# Nanobody substitutions against a DUF6922 protein

The target is a DUF6922 domain-containing protein from Puia dinghuensis, possibly just one domain of it: MKNTLSPKNEAKSENPNLPPRLFWEFIYEKMKWQTGYETVIERVLDRGNDHEIEELIRFYGWDKVLMVLKDRPIYLMDHCIERACKLFGINKEDTVCYKRKVERGHGWL

The starting binder is a 113-residue nanobody: EVQLVESGGGVVQPGGSLRLSCVASRITFRSFTMAWYRQTPGNQRDWLATIFSSGITGYADSVKGRFTVSRDNAKNTVYLQMNSLRPEDTALYYCRDNRGDYWGQGTLVTVSS

The predicted pose of the binder on its target:
Amino acid sequence: MKNTLSPKNEAKSENPNLPPRLFWEFIYEKMKWQTGYETVIERVLDRGNDHEIEELIRFYGWDKVLMVLKDRPIYLMDHCIERACKLFGINKEDTVCYKRKVERGHGWL
Amino acid sequence: EVQLVESGGGVVQPGGSLRLSCVASRITFRSFTMAWYRQTPGNQRDWLATIFSSGITGYADSVKGRFTVSRDNAKNTVYLQMNSLRPEDTALYYCRDNRGDYWGQGTLVTVSS
Repeated sequence: MKNTLSPKNEAKSENPNLPPRLFWEFIYEKMKWQTGYETVIERVLDRGNDHEIEELIRFYGWDKVLMVLKDRPIYLMDHCIERACKLFGINKEDTVCYKRKVERGHGWL
Repeated sequence: EVQLVESGGGVVQPGGSLRLSCVASRITFRSFTMAWYRQTPGNQRDWLATIFSSGITGYADSVKGRFTVSRDNAKNTVYLQMNSLRPEDTALYYCRDNRGDYWGQGTLVTVSS
């Protein structure tokens, strides 16, 4: 009854190995890992360590995590944007989250 | 302090192969994410591949299927196997430590007939 693993299917685990501390305001046992992927990815990119980001990529795949980083309107702290962009080899200026911060920060200061 | 030394570059014909090495010192290599870049005369360093400590990898579209990154944690070394080389792969190749923003001097790859 436990999940059956195939050669590709470490990414098919129903739950990622991510610590409850990242999701303190949620009921951890009721987390919707598949449909809530944007929230999970945002939280780990913003609050997780390198090993937790690695687990994120194992579970969701490189392309889905990159898509969320680049194209979704998430919020990340500045140093977290820098770290994530280095990992994926993209420019922060090409991410929605960075562009939104620049637009807000360049309202007239 | 991290030191990174790239090697294995040279002159090769189109369609040929090369294997680059990057030896890292002074760091817990097995804990760190490493990346390969290249720089052409246009002064931009282009990302090629990332390898995590676990061996998980990601590649730029321009090299996917032709280049393979791997690591040997016992030797503190990352490798870039480059196959099916083309003249546009001519560049100075660098490895990078994602934490310290360190670059080596690079190793030159020239692909010409």

The site comprises the target's helical residues Asp50, Glu54, Ile57, Arg58, Trp62, Lys86, Leu87 and Phe88, plus Gly89 in a loop. Numbering runs sequentially along each chain, without an antibody scheme. All structures and outcomes here are model predictions, so experiments might show something different.

Each mutant makes one substitution in the running best, initially the starting binder, and is compared with it.

## 1. Ser53→Thr

Q: Should I worry about what Ser53→Thr does to binding?

A: No, predicted binding stays about the same. In the binder's CDR2 loop, serine grazes target His51 and Glu54, while threonine grazes only Glu54. The extra methyl group seems to matter little.

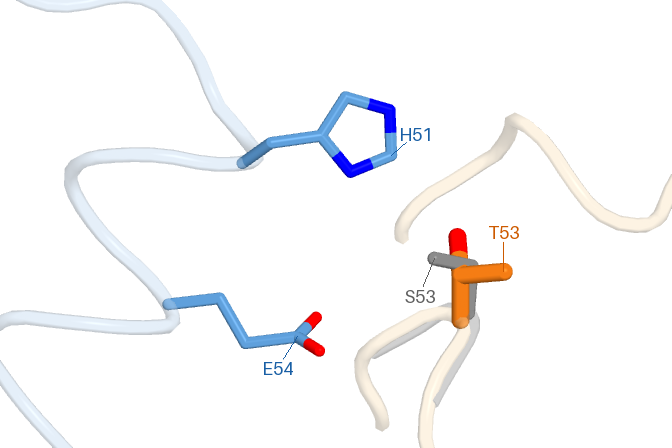
Binder Ser53→Thr near target His51 and Glu54, with the old side chain gray, the new one orange and target residues blue. Here and below, any dashes link polar atoms that lie close in one sampled model; the discussion ignores those that don't recur across predictions.

## 2. Thr50→Trp

Q: How does Thr50→Trp change binding?

A: It severely erodes predicted binding. This CDR2 threonine rests against target Trp62 and hydrogen-bonds to the backbone of target Leu87. The mutant has no reliable placement, probably because the bulky indole cannot fit where the small hydroxyl-bearing side chain does.

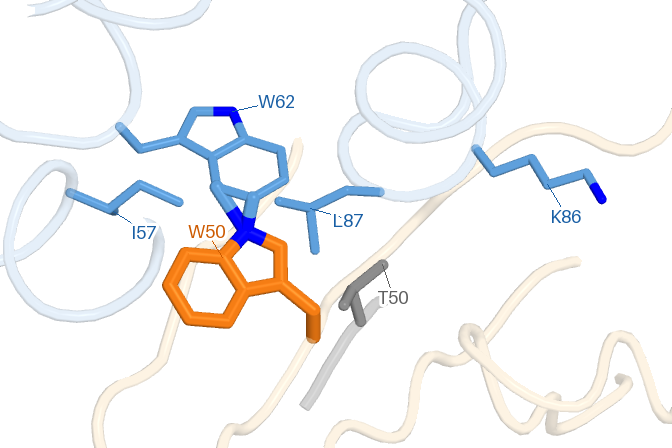
Binder Thr50→Trp with target Ile57, Trp62, Lys86 and Leu87.

## 3. Ser53→Asn

Q: Is binding enhanced by Ser53→Asn?

A: No, it is predicted to be essentially unaltered. Like threonine, asparagine gives up the faint contact with target His51 and only brushes Glu54. The position appears to tolerate small polar residues.

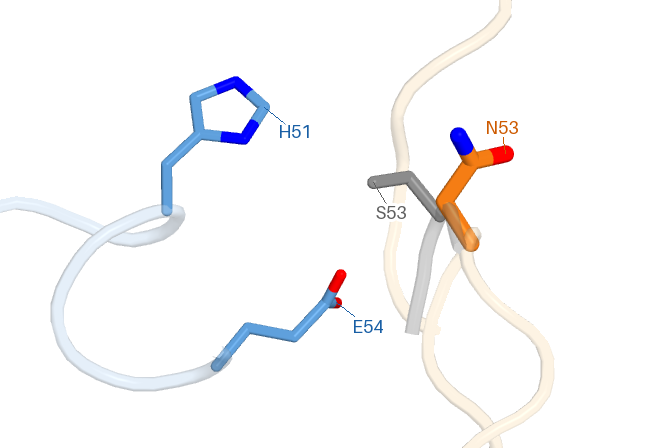
Binder Ser53→Asn with target His51 and Glu54.

## 4. Phe52→His

Q: Is Phe52→His a concern for binding?

A: Yes, binding is predicted to worsen sharply. The CDR2 phenylalanine lies against target Glu54, Ile57, Trp62 and Leu87, and with histidine the model finds no convincing arrangement. A polar ring likely suits this mostly hydrophobic patch poorly.

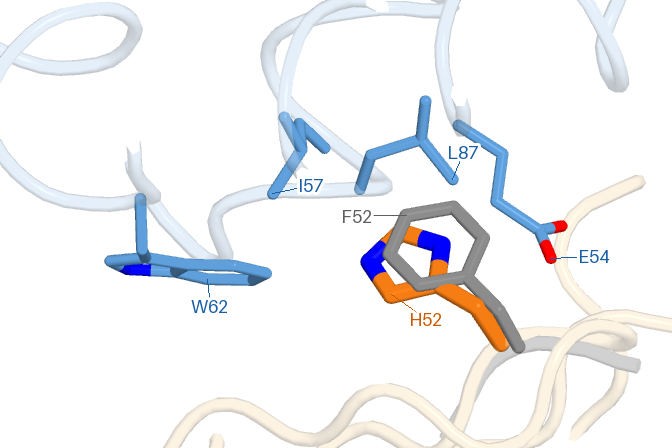
Binder Phe52→His, overlaid on the earlier design's pose, with target Glu54, Ile57, Trp62 and Leu87.

## 5. Ile56→Leu

Q: What does Ile56→Leu do to binding?

A: It weakens predicted binding. Both isomers pack from CDR2 against target Glu54 and Arg58, and the mutant even adds a salt bridge from binder Lys64 to target Asp63. These contacts do not explain the decline.

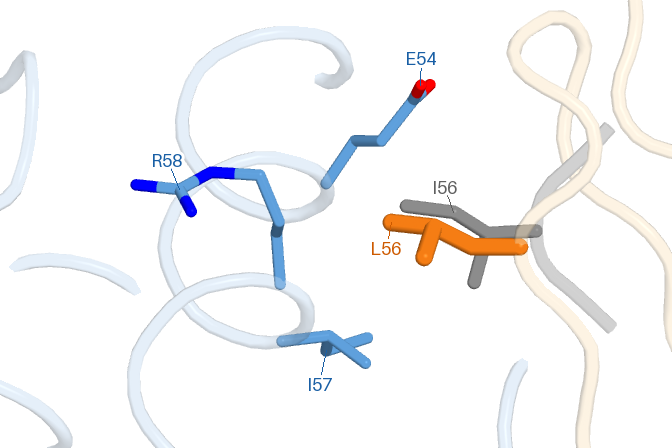
Binder Ile56→Leu with target Glu54, Ile57 and Arg58.

## 6. Phe52→Leu

Q: Does Phe52→Leu enhance binding?

A: Yes, predicted binding is enhanced, and this mutant becomes the running best. Leucine keeps the packing against target Glu54 and Ile57 but lets go of Trp62 and Leu87. Binder Thr33 also leaves target Leu87, while target Glu54 loses a hydrogen bond from binder Ser54 and packing from binder Ile56. These losses cannot explain the gain, though a smaller nonpolar side chain may fit more comfortably.

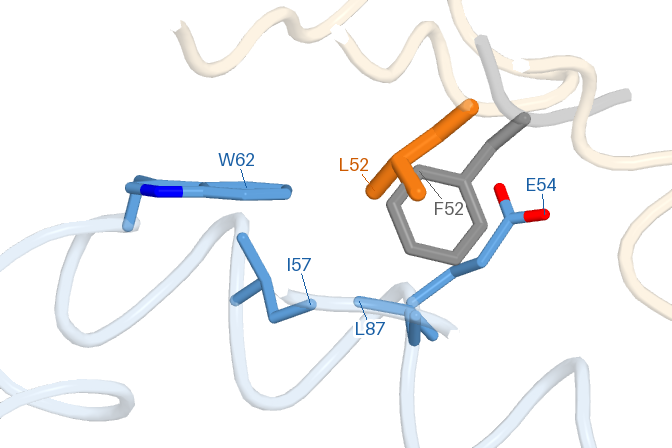
Binder Phe52→Leu with target Glu54, Ile57, Trp62 and Leu87.

## 7. Gly58→Thr

Q: Should I be uneasy about Gly58→Thr?

A: Yes, predicted binding falls steeply. This CDR2 glycine only skims target Trp62, yet the threonine mutant cannot be placed with confidence. There may be little room for a branched side chain, or the backbone may need glycine's flexibility.

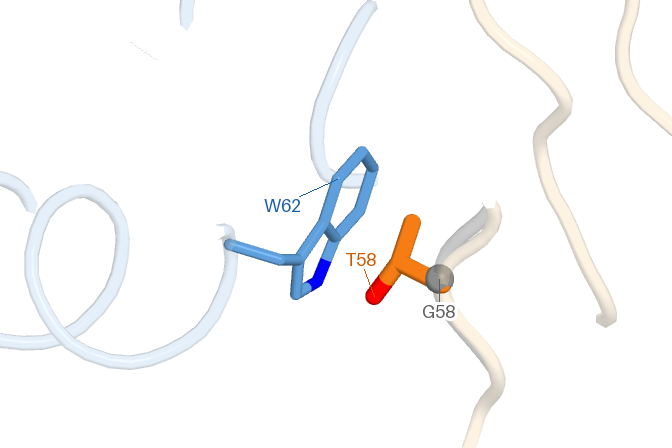
Binder Gly58→Thr, overlaid on the earlier design's pose, with target Trp62.

## 8. Thr57→Ser

Q: Briefly, how does Thr57→Ser affect binding?

A: It boosts predicted binding, so the running best now carries Leu52 and Ser57. Either CDR2 residue makes only glancing contact with target Trp62. Over in CDR3, however, binder Asn98 gains a backbone hydrogen bond with target Lys86, suggesting an indirect benefit.

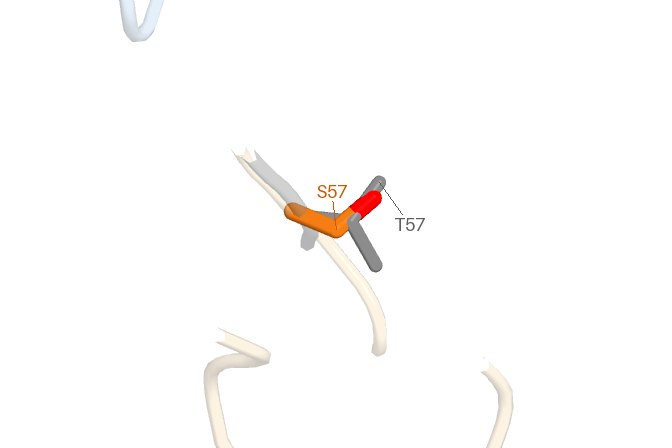
Binder Thr57→Ser, with no target residue close enough to be drawn.

## 9. Ser54→Arg

Q: Is binding enhanced in the Ser54→Arg mutant?

A: No, the prediction hardly moves. The CDR2 serine now only brushes target Glu54. Arginine packs against that residue, makes a backbone hydrogen bond with it, and forms salt bridges with both it and target Glu55. But it also approaches the positive target Arg58, and binder Arg99 stops packing against target Asp50, so gains and costs may cancel.

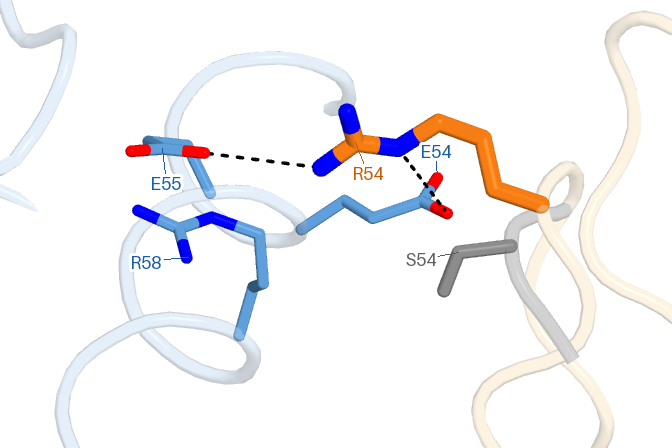
Binder Ser54→Arg with target Glu54, Glu55 and Arg58.

## 10. Arg96→Asp

Q: Need I worry about Arg96→Asp?

A: Yes, binding is predicted to worsen. The CDR3 arginine packs against target Lys86 despite their like charges, and aspartate replaces this with a salt bridge. However, binder Asn98 loses its backbone hydrogen bond with target Lys86, and binder Arg99 its packing against target Asp50. Those losses apparently outweigh the better charge match.

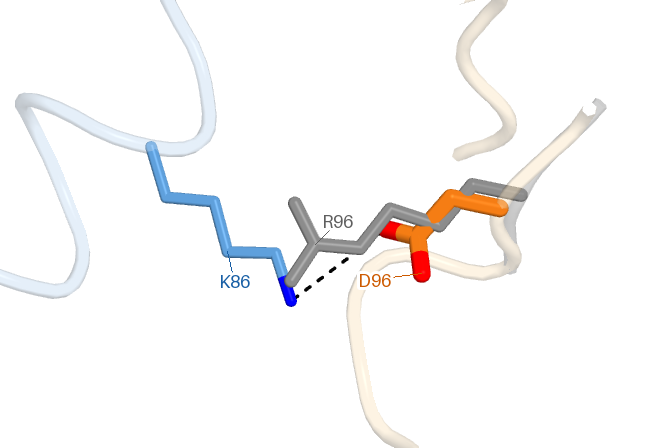
Binder Arg96→Asp with target Lys86.

## 11. Arg96→Gly

Q: How does Arg96→Gly alter binding?

A: It erodes predicted binding. Glycine removes the charge conflict with target Lys86 but makes no lasting target contact. The same contacts from binder Asn98 and Arg99 vanish as with aspartate, suggesting that the long arginine helps position CDR3.

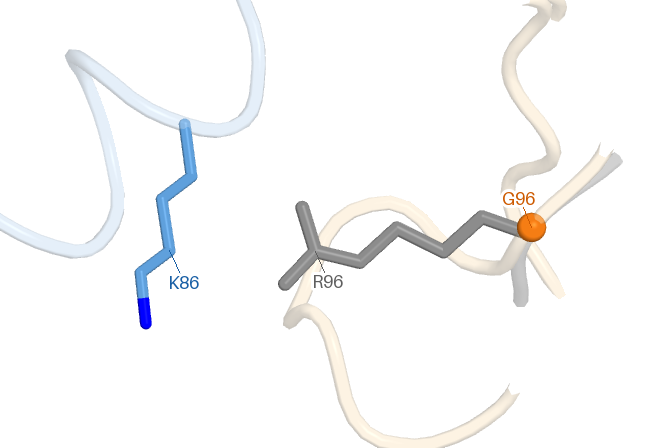
Binder Arg96→Gly with target Lys86.

## 12. Gly58→Arg

Q: Does Gly58→Arg strengthen binding?

A: No, predicted binding is diminished. Where glycine skims target Trp62, arginine packs against it and target Phe88, and hydrogen-bonds to the latter's backbone. Target Trp62 also gains packing from binder Leu52 and Ile56 and a backbone hydrogen bond with binder Ser57. Yet it loses the binder's framework Trp47, and binder Asn98 loses its bond with target Lys86. The flexible arginine seems to fit only by rearranging the interface.

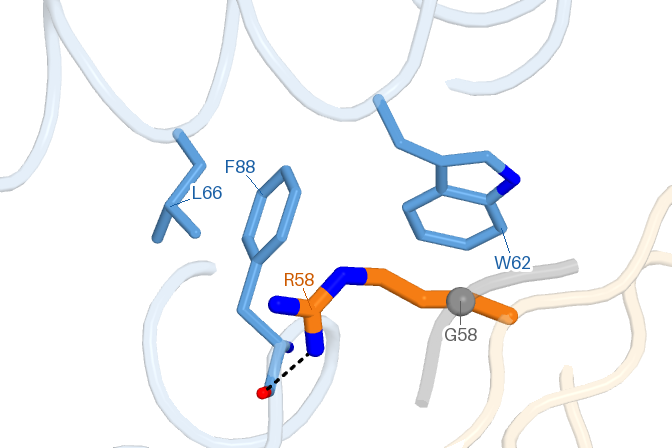
Binder Gly58→Arg with target Trp62, Leu66 and Phe88.

## 13. Leu52→Tyr

Q: Is Leu52→Tyr anything to worry about?

A: Yes, binding is predicted to be much worse. Leucine nestles against target Glu54 and Ile57, whereas tyrosine yields no trustworthy complex. Since phenylalanine is accommodated here, the added hydroxyl is the likely problem, through its polarity or length.

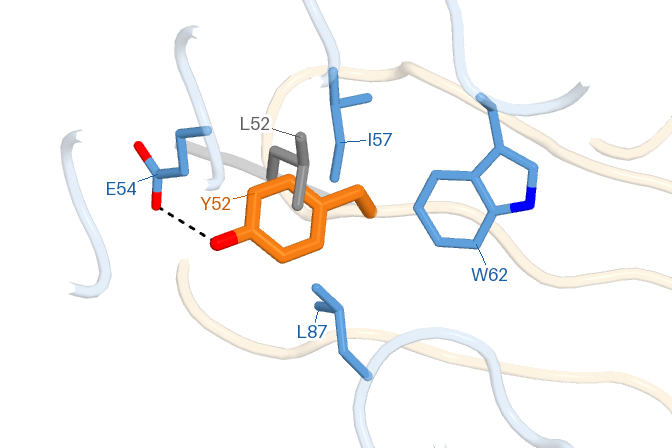
Binder Leu52→Tyr with target Glu54, Ile57, Trp62 and Leu87.

## 14. Gly58→Trp

Q: What effect does Gly58→Trp have on binding?

A: It greatly erodes predicted binding. Glycine's light touch on target Trp62 gives way to an uncertain placement of the binder. A rigid indole, like branched threonine, presumably cannot bend aside as arginine can.

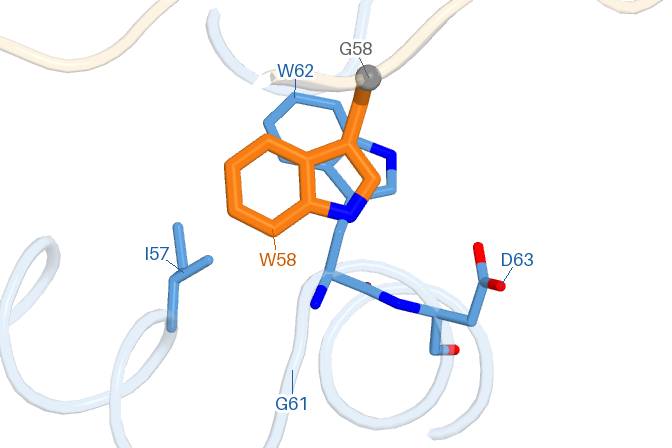
Binder Gly58→Trp, overlaid on the earlier design's pose, with target Ile57, Gly61, Trp62 and Asp63.

## 15. Asn98→Leu

Q: Is binding enhanced by Asn98→Leu?

A: Yes, the model predicts enhancement, and Leu98 joins Leu52 and Ser57 in the running best. Leucine keeps this CDR3 position's packing and backbone hydrogen bond with target Lys86, and adds packing against target Leu87. The new hydrophobic contact plausibly supplies the gain.

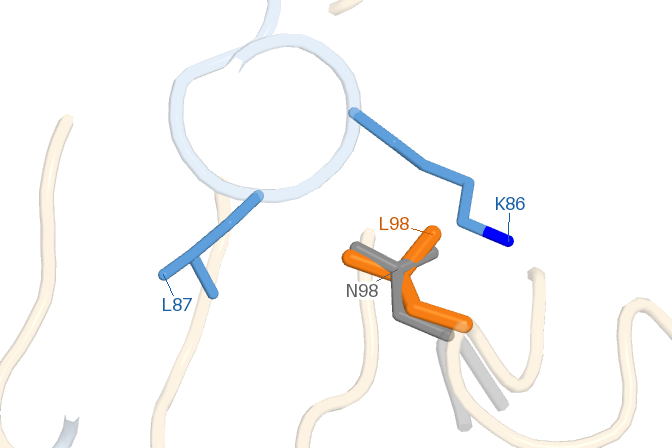
Binder Asn98→Leu with target Lys86 and Leu87.

## 16. Phe32→Arg

Q: Should Phe32→Arg worry me?

A: No, it seems to leave predicted binding alone. Neither side chain at this CDR1 position contacts the target consistently, which probably explains why such different chemistry is tolerated.

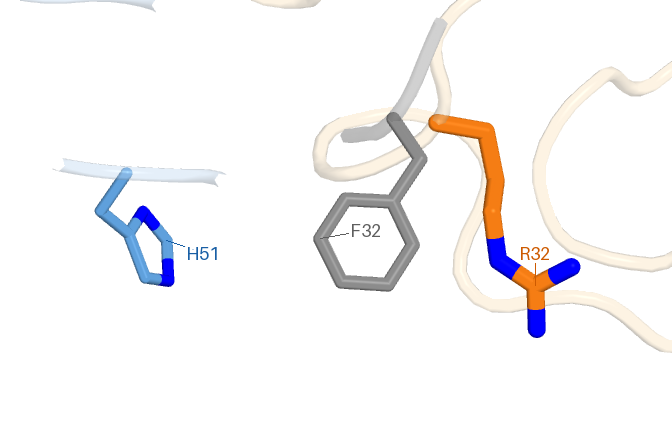
Binder Phe32→Arg with target His51.

## 17. Leu98→Arg

Q: In short, how does Leu98→Arg change binding?

A: It cuts predicted binding sharply. Arginine packs against target Asp50 and forms a salt bridge with it, abandoning leucine's contacts with target Lys86 and Leu87. Binder Arg96 also stops packing against target Lys86. The new ion pair appears to be a poor trade for that anchorage.

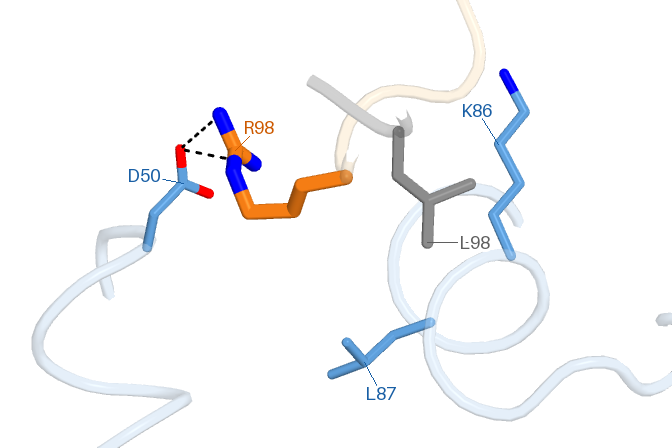
Binder Leu98→Arg with target Asp50, Lys86 and Leu87.

## The overall best

The best design combines Phe52→Leu, Thr57→Ser and Asn98→Leu. It has a confidently modelled interface and is predicted to bind far better than the starting binder.

Its sequence is: EVQLVESGGGVVQPGGSLRLSCVASRITFRSFTMAWYRQTPGNQRDWLATILSSGISGYADSVKGRFTVSRDNAKNTVYLQMNSLRPEDTALYYCRDLRGDYWGQGTLVTVSS

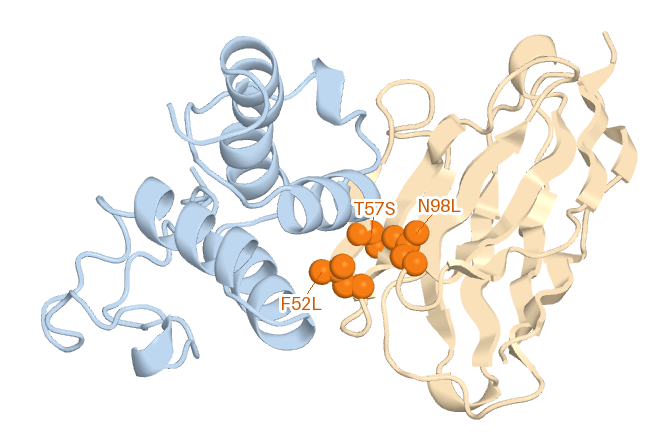
The whole final complex, with the target pale blue, the binder pale orange and side chains that differ from the start as orange spheres.

## What this target wants

The predictions favor a close, largely nonpolar fit around target Ile57, Trp62 and Leu87. Binder Trp47 lays its broad ring against target Trp62, Phe88 and Gly89, while the small, polar binder Thr50 touches target Trp62 and hydrogen-bonds to the Leu87 backbone. Nonpolar binder Leu52 meets target Glu54 and Ile57, and binder Ile56 meets target Arg58. Binder Ser53 hydrogen-bonds to target Glu54 in the final model, though earlier substitutions there make little difference. Small residues are preferred at binder positions 57 and 58: serine and glycine, respectively.

In the binder's CDR3, the predictions favor the long Arg96 against target Lys86 and hydrophobic Leu98 against target Lys86 and Leu87, with Arg99 forming a salt bridge to target Asp50.

On the binder, they argue against tryptophan at 50, polar rings at 52, leucine at 56, added bulk at 58, short residues at 96 and arginine at 98. Extra salt bridges bring no predicted gain here when they displace existing contacts.